A tyrosine on one of the target's helices lay at the heart of this binding site, with an asparagine and a methionine to one side and a tryptophan to the other. The target was a putative transcriptional regulator from Eubacteriales, and the binder was an 82-residue minibinder. All structures and changes in binding came from computation, not experiment.

Target sequence: MIRIKILNILENKNKSLNWLSMEAKIPYNTIWKLANNKTEGVKFEIINKICSVLDCRVGDIIEYIPDTDKN

Starting binder: SAALLKKTALKIIKRGLEIAKKLKDKAGPKARKIVQKYVKHYEDLIEVLEEVESLKDILQITRDFIDATKKMIRELKELAAQ

Predicted complex (target, then binder):
């Protein structure tokens, strides 16, 4: 499965989803659905904006979790 | 109850949006730009709040509304100090 890890990064930086939405210029409803794993896709543009604001890599915000690790 | 909290939160945030729209209409160009950013943000918060049902999510959206309002006030105060 694919998991979005944006909330963990925001917590570590002591920043809110509000802050990310405004700094990255991403609509709050868009970033809320992404951060809470309520969407099936995301535009590359959105990923670019988030990585730029958070000063992180794509692998820091998106994780693949293989089903074989769920024993 | 989560339903009562959601109904109350929607009323509060929608009233905040109404006030922000009135402020935008009366504001000068620089203040209007600031307020318009938060008008759009409040509309997005309401959209999410209408879709969520859990107490956790309702509280998160309500806290985000309060935080956004504090930020708007801070930006307007900073503009007025120029």
């Amino acid at each position: 499965m694919i998991r979005i890890k944006i909330l963990n990064i925001l917590e570590n930086k002591n920043k809110s989803l509000n802050w990310l939405s405004m700094e990255a210029k991403i609509p709050y409803n868009t970033i809320w659905k992404l951060a809470n794993n309520k969407t099936e896709g995301v535009k590359f543009e959105i990923i670019n904006k988030i990585c730029s604001v958070l000063d992180c890599r794509v692998g820091d915000i998106i994780e693949y979790i293989p089903d074989t690790d769920k024993n | 109850s989560a339903a009562l909290l959601k109904k109350t939160a929607l009323k509060i945030i929608k009233r905040g949006l109404e006030i922000a729209k009135k402020l935008k209409d009366k504001a000068g160009p620089k203040a209007r730009k600031i307020v318009q950013k938060y008008v759009k943000h409040y509309e997005d918060l309401i959209e999410v709040l209408e879709e969520v049902e859990s107490l956790k999510d309702i509280l998160q959206i309500t806290r985000d509304f309060i935080d956004a309002t504090k930020k708007m006030i801070r930006e307007l105060k900073e503009l007025a100090a120029q």

The binder met the target with its second and third helices. From helix 2, H41, D44, L45 and V48 surrounded the tyrosine, target Y28, while K37 and Y38 rested on target M22. From helix 3, D57 and I61 lay against target W32, and D64 and D67 reached target N18. This was the first working design, and each trial was built on and compared with the best design up to that point.

Trial 1, I61M+D67L, left predicted binding essentially unchanged. The methionine kept the isoleucine's contact with target W32 and also reached Y28, but the leucine gave up the aspartate's hydrogen bonds to target S16 and N18. Gain and loss may have cancelled, and neither mutation was kept.

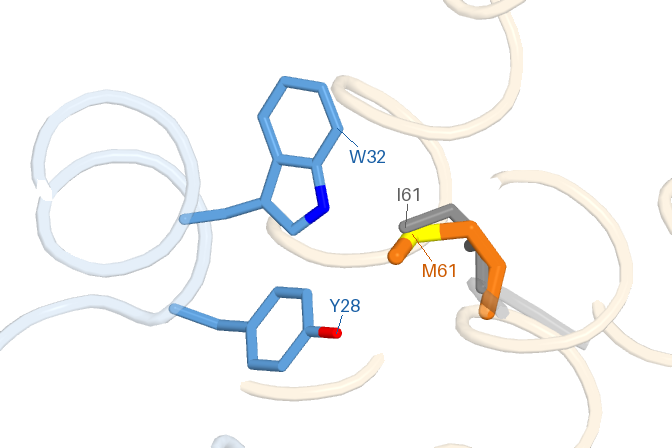
I61M beside target Y28 and W32, with the old side chain in gray, the new one in orange and target residues in blue. Throughout, dashed lines are the polar contacts of just the one model drawn; the text counts only contacts that most of the models share.

In trial 2, D44F greatly reduced predicted binding. The aspartate had touched target Y28 and N29 and hydrogen-bonded to the Y28 backbone. With phenylalanine, the binder could not be placed reliably, perhaps because the ring was too bulky so close to the target's main chain.

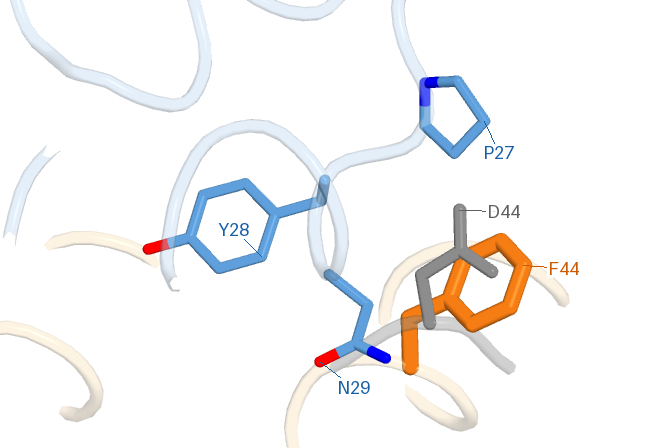
D44F near target P27, Y28 and N29.

Trial 3 made D64N, and predicted binding was sharply reduced. Asparagine still hydrogen-bonded to target Y28, but it lost the packing against that residue and the bond from its own backbone to target N18. Since the two side chains are nearly the same size, the carboxylate's charge or its pair of acceptor oxygens probably mattered.

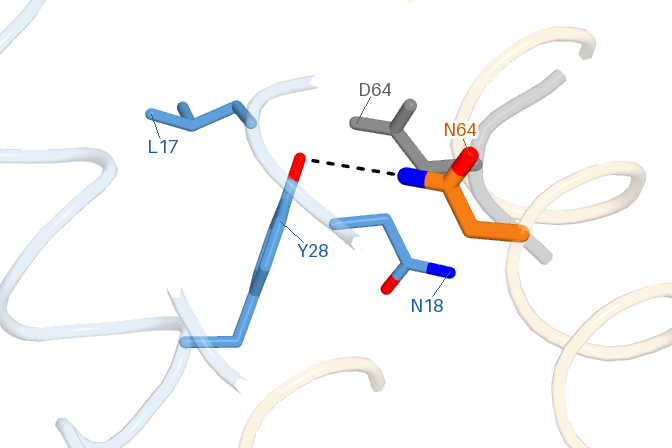
D64N among target L17, N18 and Y28.

With D44G+D67T, trial 4 improved predicted binding. Glycine only grazed target Y28 and N29, without the former bond to the Y28 backbone, and threonine brushed target N18 where aspartate had bonded to S16 and N18. These thinner contacts did not explain the gain. Shedding a carboxylate, which is costly to strip of water, may have helped at either position. Both mutations entered the working design.

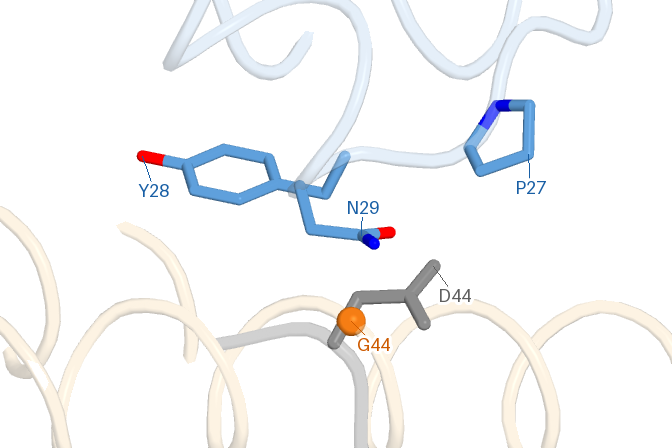
D44G alongside target P27, Y28 and N29.

D64M, in trial 5, strongly reduced predicted binding. Methionine still lay against target N18 and Y28, but the hydrogen bonds to both were gone, as was the salt bridge from binder E51 to target K33. Nonpolar contact apparently could not replace the aspartate's polar interactions.

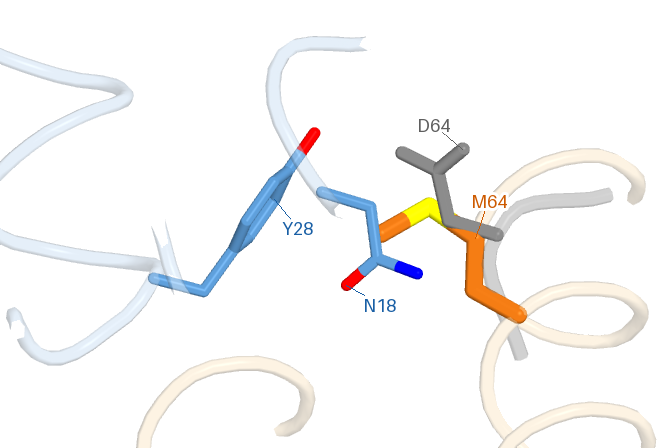
D64M with target N18 and Y28.

Trial 6 introduced K71M on helix 3, and predicted binding improved. The lysine had touched target M22 and formed a salt bridge with target E23, whereas methionine settled against target N18. Binder H41 also regained its packing on N18, and binder Q60 gained a hydrogen bond to target W32. Covering N18 with a flexible, uncharged chain seemed worth more than the ion pair. M71 was carried forward.

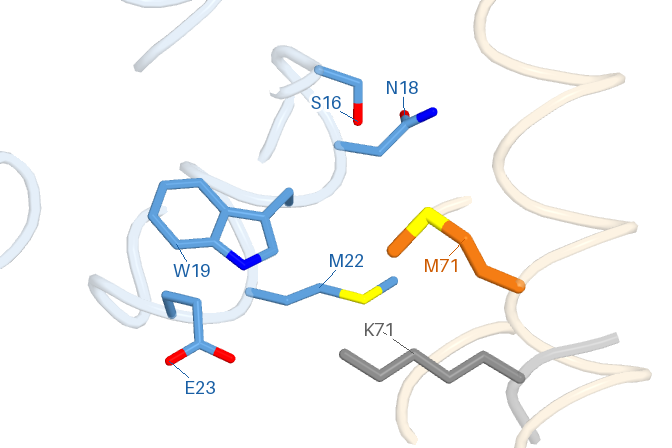
K71M near target N18, W19, M22 and E23.

Trial 7 combined L45Y+V48Y and greatly reduced predicted binding. The leucine had rested on target Y28, and the valine on Y28, N29 and W32. The variant had no dependable bound arrangement. Two added rings plausibly overfilled a patch already occupied by the target's aromatics, though either might have been responsible.

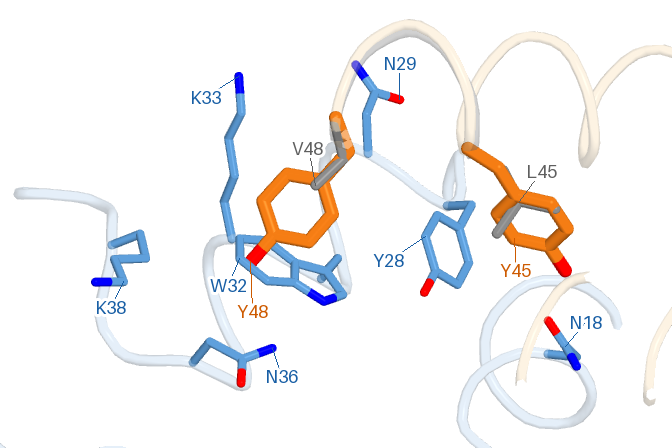
L45Y+V48Y laid onto the earlier design's pose, near target Y28, N29, W32 and K33.

After H41N+L45G in trial 8, predicted binding was about the same. Asparagine kept the histidine's hydrogen bond to target N18 and added one to S21, while losing touch with M22. Glycine surrendered most of the leucine's contact with target Y28. New polar contacts, including bonds from binder D64 to target N18, may have offset the lost packing. The working design stayed as it was.

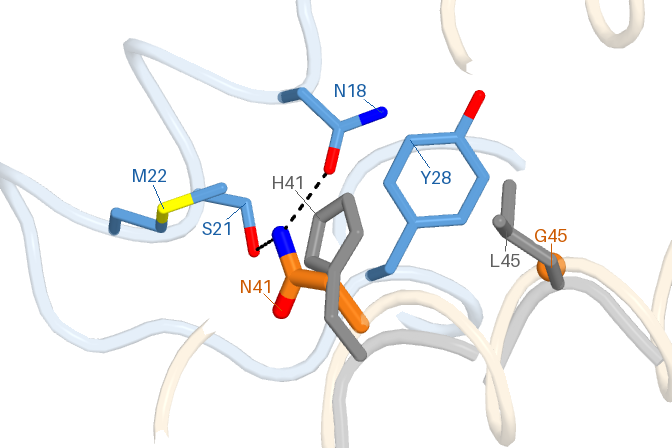
H41N+L45G facing target N18, S21, M22 and Y28.

Trial 9, G44N+D57E, improved predicted binding. Asparagine restored packing against target Y28 and N29 without restoring a charge. Glutamate, one carbon longer than aspartate, stayed on target W32 and also formed a salt bridge with K38 in a target loop. Either mutation could have supplied the gain, and both joined the working design.

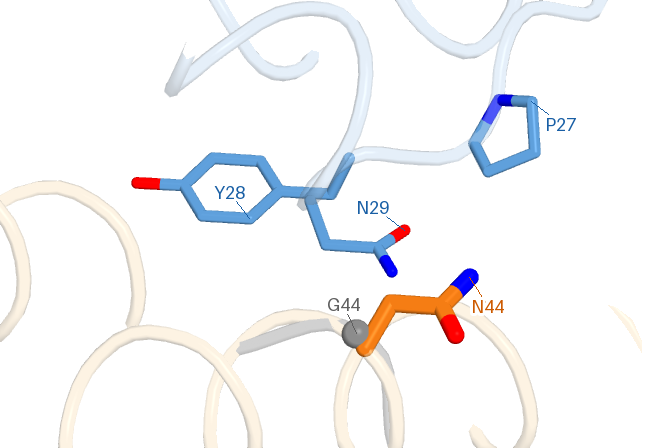
G44N next to target P27, Y28 and N29.

In trial 10, Q60D+A68K reduced predicted binding severely. The binder shifted on the target: position 60 left its hydrogen bond with target W32 for contacts with N18 and Y28, and lysine merely skimmed target M22 where alanine had sat against N18. Binder K37 and Y38 lost hold of M22, and binder H41 lost its bond to N18. A long, charged chain in the alanine's place, or the loss of the glutamine, may have prompted the move.

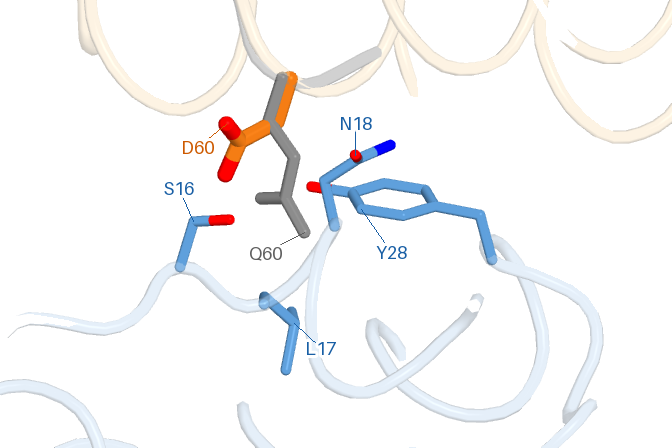
Q60D with the old binder laid onto the new pose, near target S16, L17, N18 and Y28.

N44G+L45Q, in trial 11, made no appreciable difference to predicted binding and was not retained. Glycine again had little contact with target Y28 and N29, while glutamine kept the leucine's contact with Y28 and added a hydrogen bond to target N18. Either binder N44 contributed little or the glutamine made up for its removal.

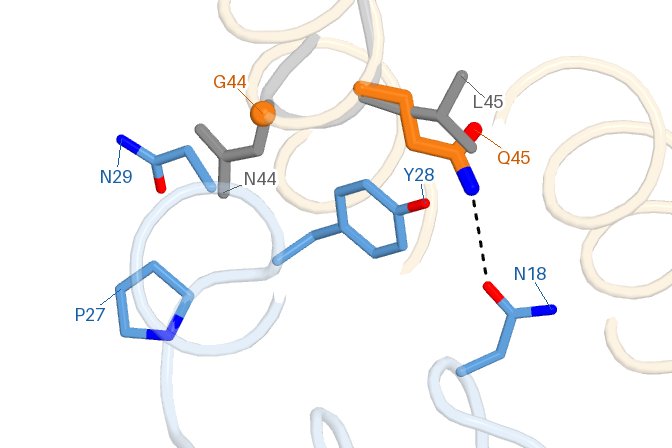
N44G+L45Q beside target N18, Y28 and N29.

Trial 12 brought T67K+M71T, and predicted binding was reduced. In the working design, T67 now hydrogen-bonded to target N18, and M71 lay against target N18 and W19. The lysine touched target S16 instead, and the short threonine at 71 made no lasting contact. Uncovering N18 was a likely cost, although the salt bridge from binder E57 to target K38 also disappeared.

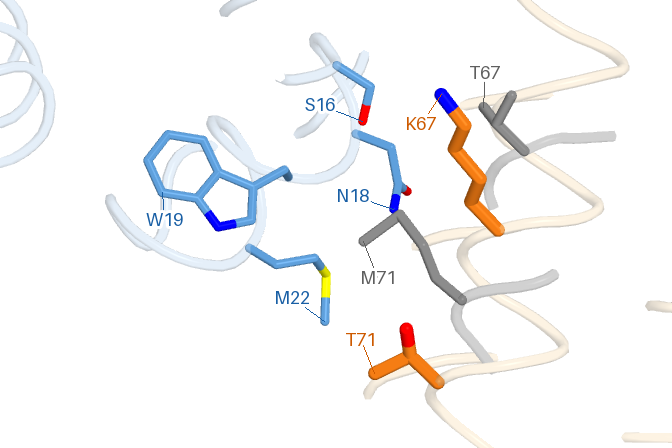
T67K+M71T with target S16, N18, W19 and M22.

With E47D+D64F in trial 13, predicted binding was greatly reduced. Binder E47 had hydrogen-bonded to target N29, and D64 to target N18 and Y28, but no trustworthy placement emerged for the variant. The earlier single mutations at 64 made phenylalanine the likelier cause, though shortening residue 47 could have contributed.

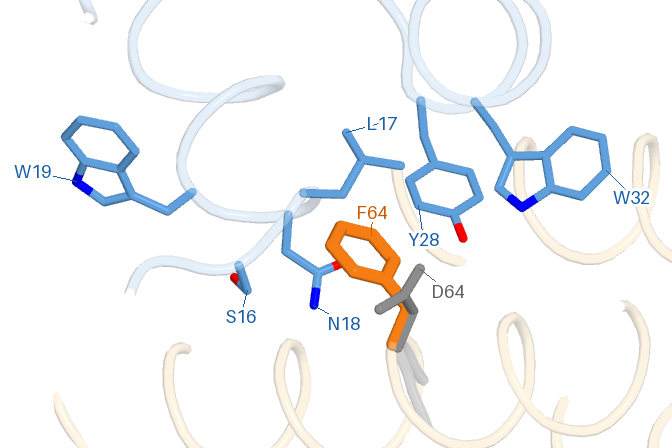
D64F laid onto the earlier design's pose, among target L17, N18, Y28 and W32.

Trial 14, K70Q+M71R, sharply reduced predicted binding. Position 70 had no consistent target contact before or after. Arginine abandoned the methionine's place on target N18 and W19 for M22 and a salt bridge with E23, much like the original lysine. Salt bridges from binder E51 and E57 to target K33 and K38 were also lost. A positive charge at 71 seemed to draw the side chain to a less useful spot, although this trial did not isolate it.

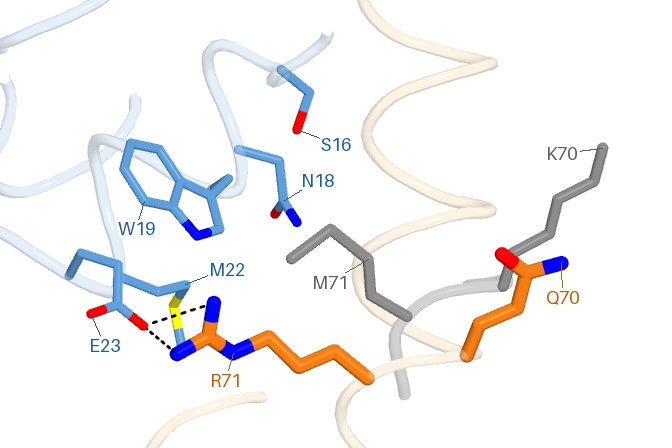
K70Q+M71R near target N18, W19, M22 and E23.

In trial 15, H41T alone greatly reduced predicted binding. Histidine had spanned target N18, M22 and Y28 and hydrogen-bonded to N18, whereas threonine touched only M22. The asparagine tolerated in trial 8 had kept both the N18 bond and the Y28 contact, suggesting that this position needed a polar group with enough reach for both.

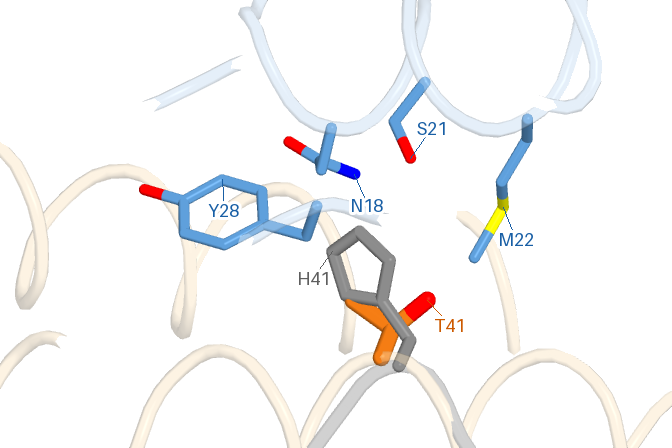
H41T facing target N18, S21, M22 and Y28.

Trial 16 made L45M, and predicted binding held roughly steady. Methionine leaned on target Y28 just as leucine had, consistent with an exchange between nonpolar chains of similar size. The working design kept its leucine.

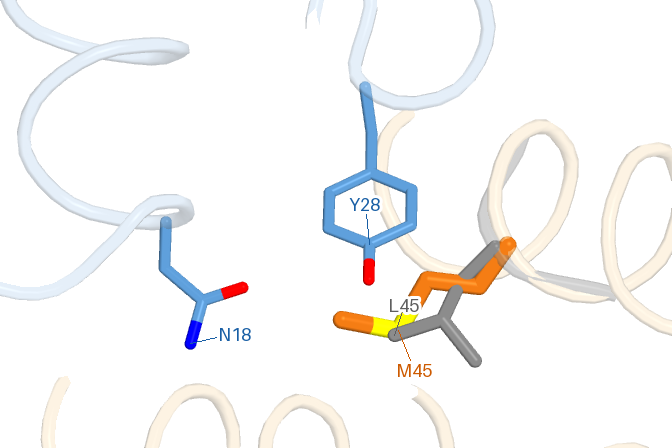
L45M beside target N18 and Y28.

H41T+M71R, in trial 17, left predicted binding much reduced. Threonine again retained only target M22, and arginine again turned from target N18 and W19 toward M22 and E23. Both positions thus withdrew from N18, and the new salt bridge to E23 evidently did not compensate.

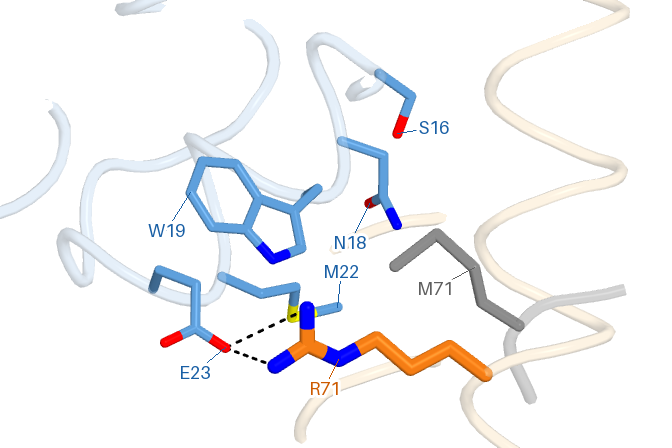
M71R with target N18, W19, M22 and E23.

The best design of the series was the one from trial 9, which differed from the start by D44N+D57E+D67T+K71M. Its predicted binding was greatly improved over the starting binder's, and its interface was modelled with confidence.

Final binder: SAALLKKTALKIIKRGLEIAKKLKDKAGPKARKIVQKYVKHYENLIEVLEEVESLKEILQITRDFITATKMMIRELKELAAQ

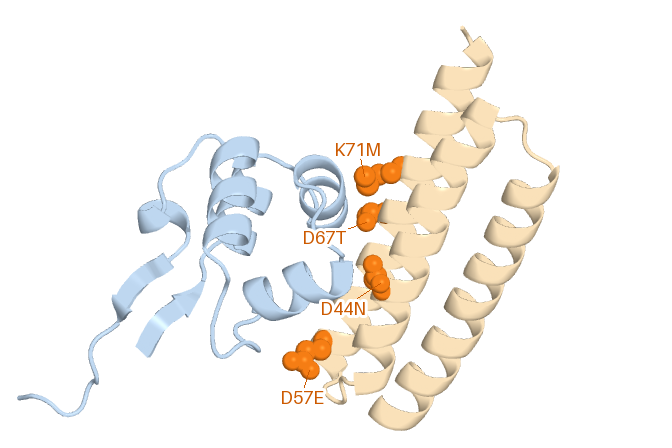
The whole final complex, with the target in pale blue, the binder in pale orange and the side chains that differ from the start as orange spheres.

Overall, the predictions favored a binder that engaged target N18 and Y28 together, through aspartate at 64 and histidine at 41, with asparagine a possible substitute at 41 only. They favored methionine at 71 over target N18 and W19, accompanied by the small, neutral T67 and A68. Around target W32, the best design used nonpolar V48, V52 and I61 and a hydrogen-bonding Q60, with glutamates at 51 and 57 pairing with target K33 and K38. Binder position 44 suited a small, uncharged residue, while 45 accepted leucine or methionine and, alongside other mutations, glutamine or glycine. The predictions argued against replacing D64, threonine at 41, phenylalanine at 44 and a positive charge at 71, as well as the paired mutations L45Y+V48Y, Q60D+A68K and T67K+M71T.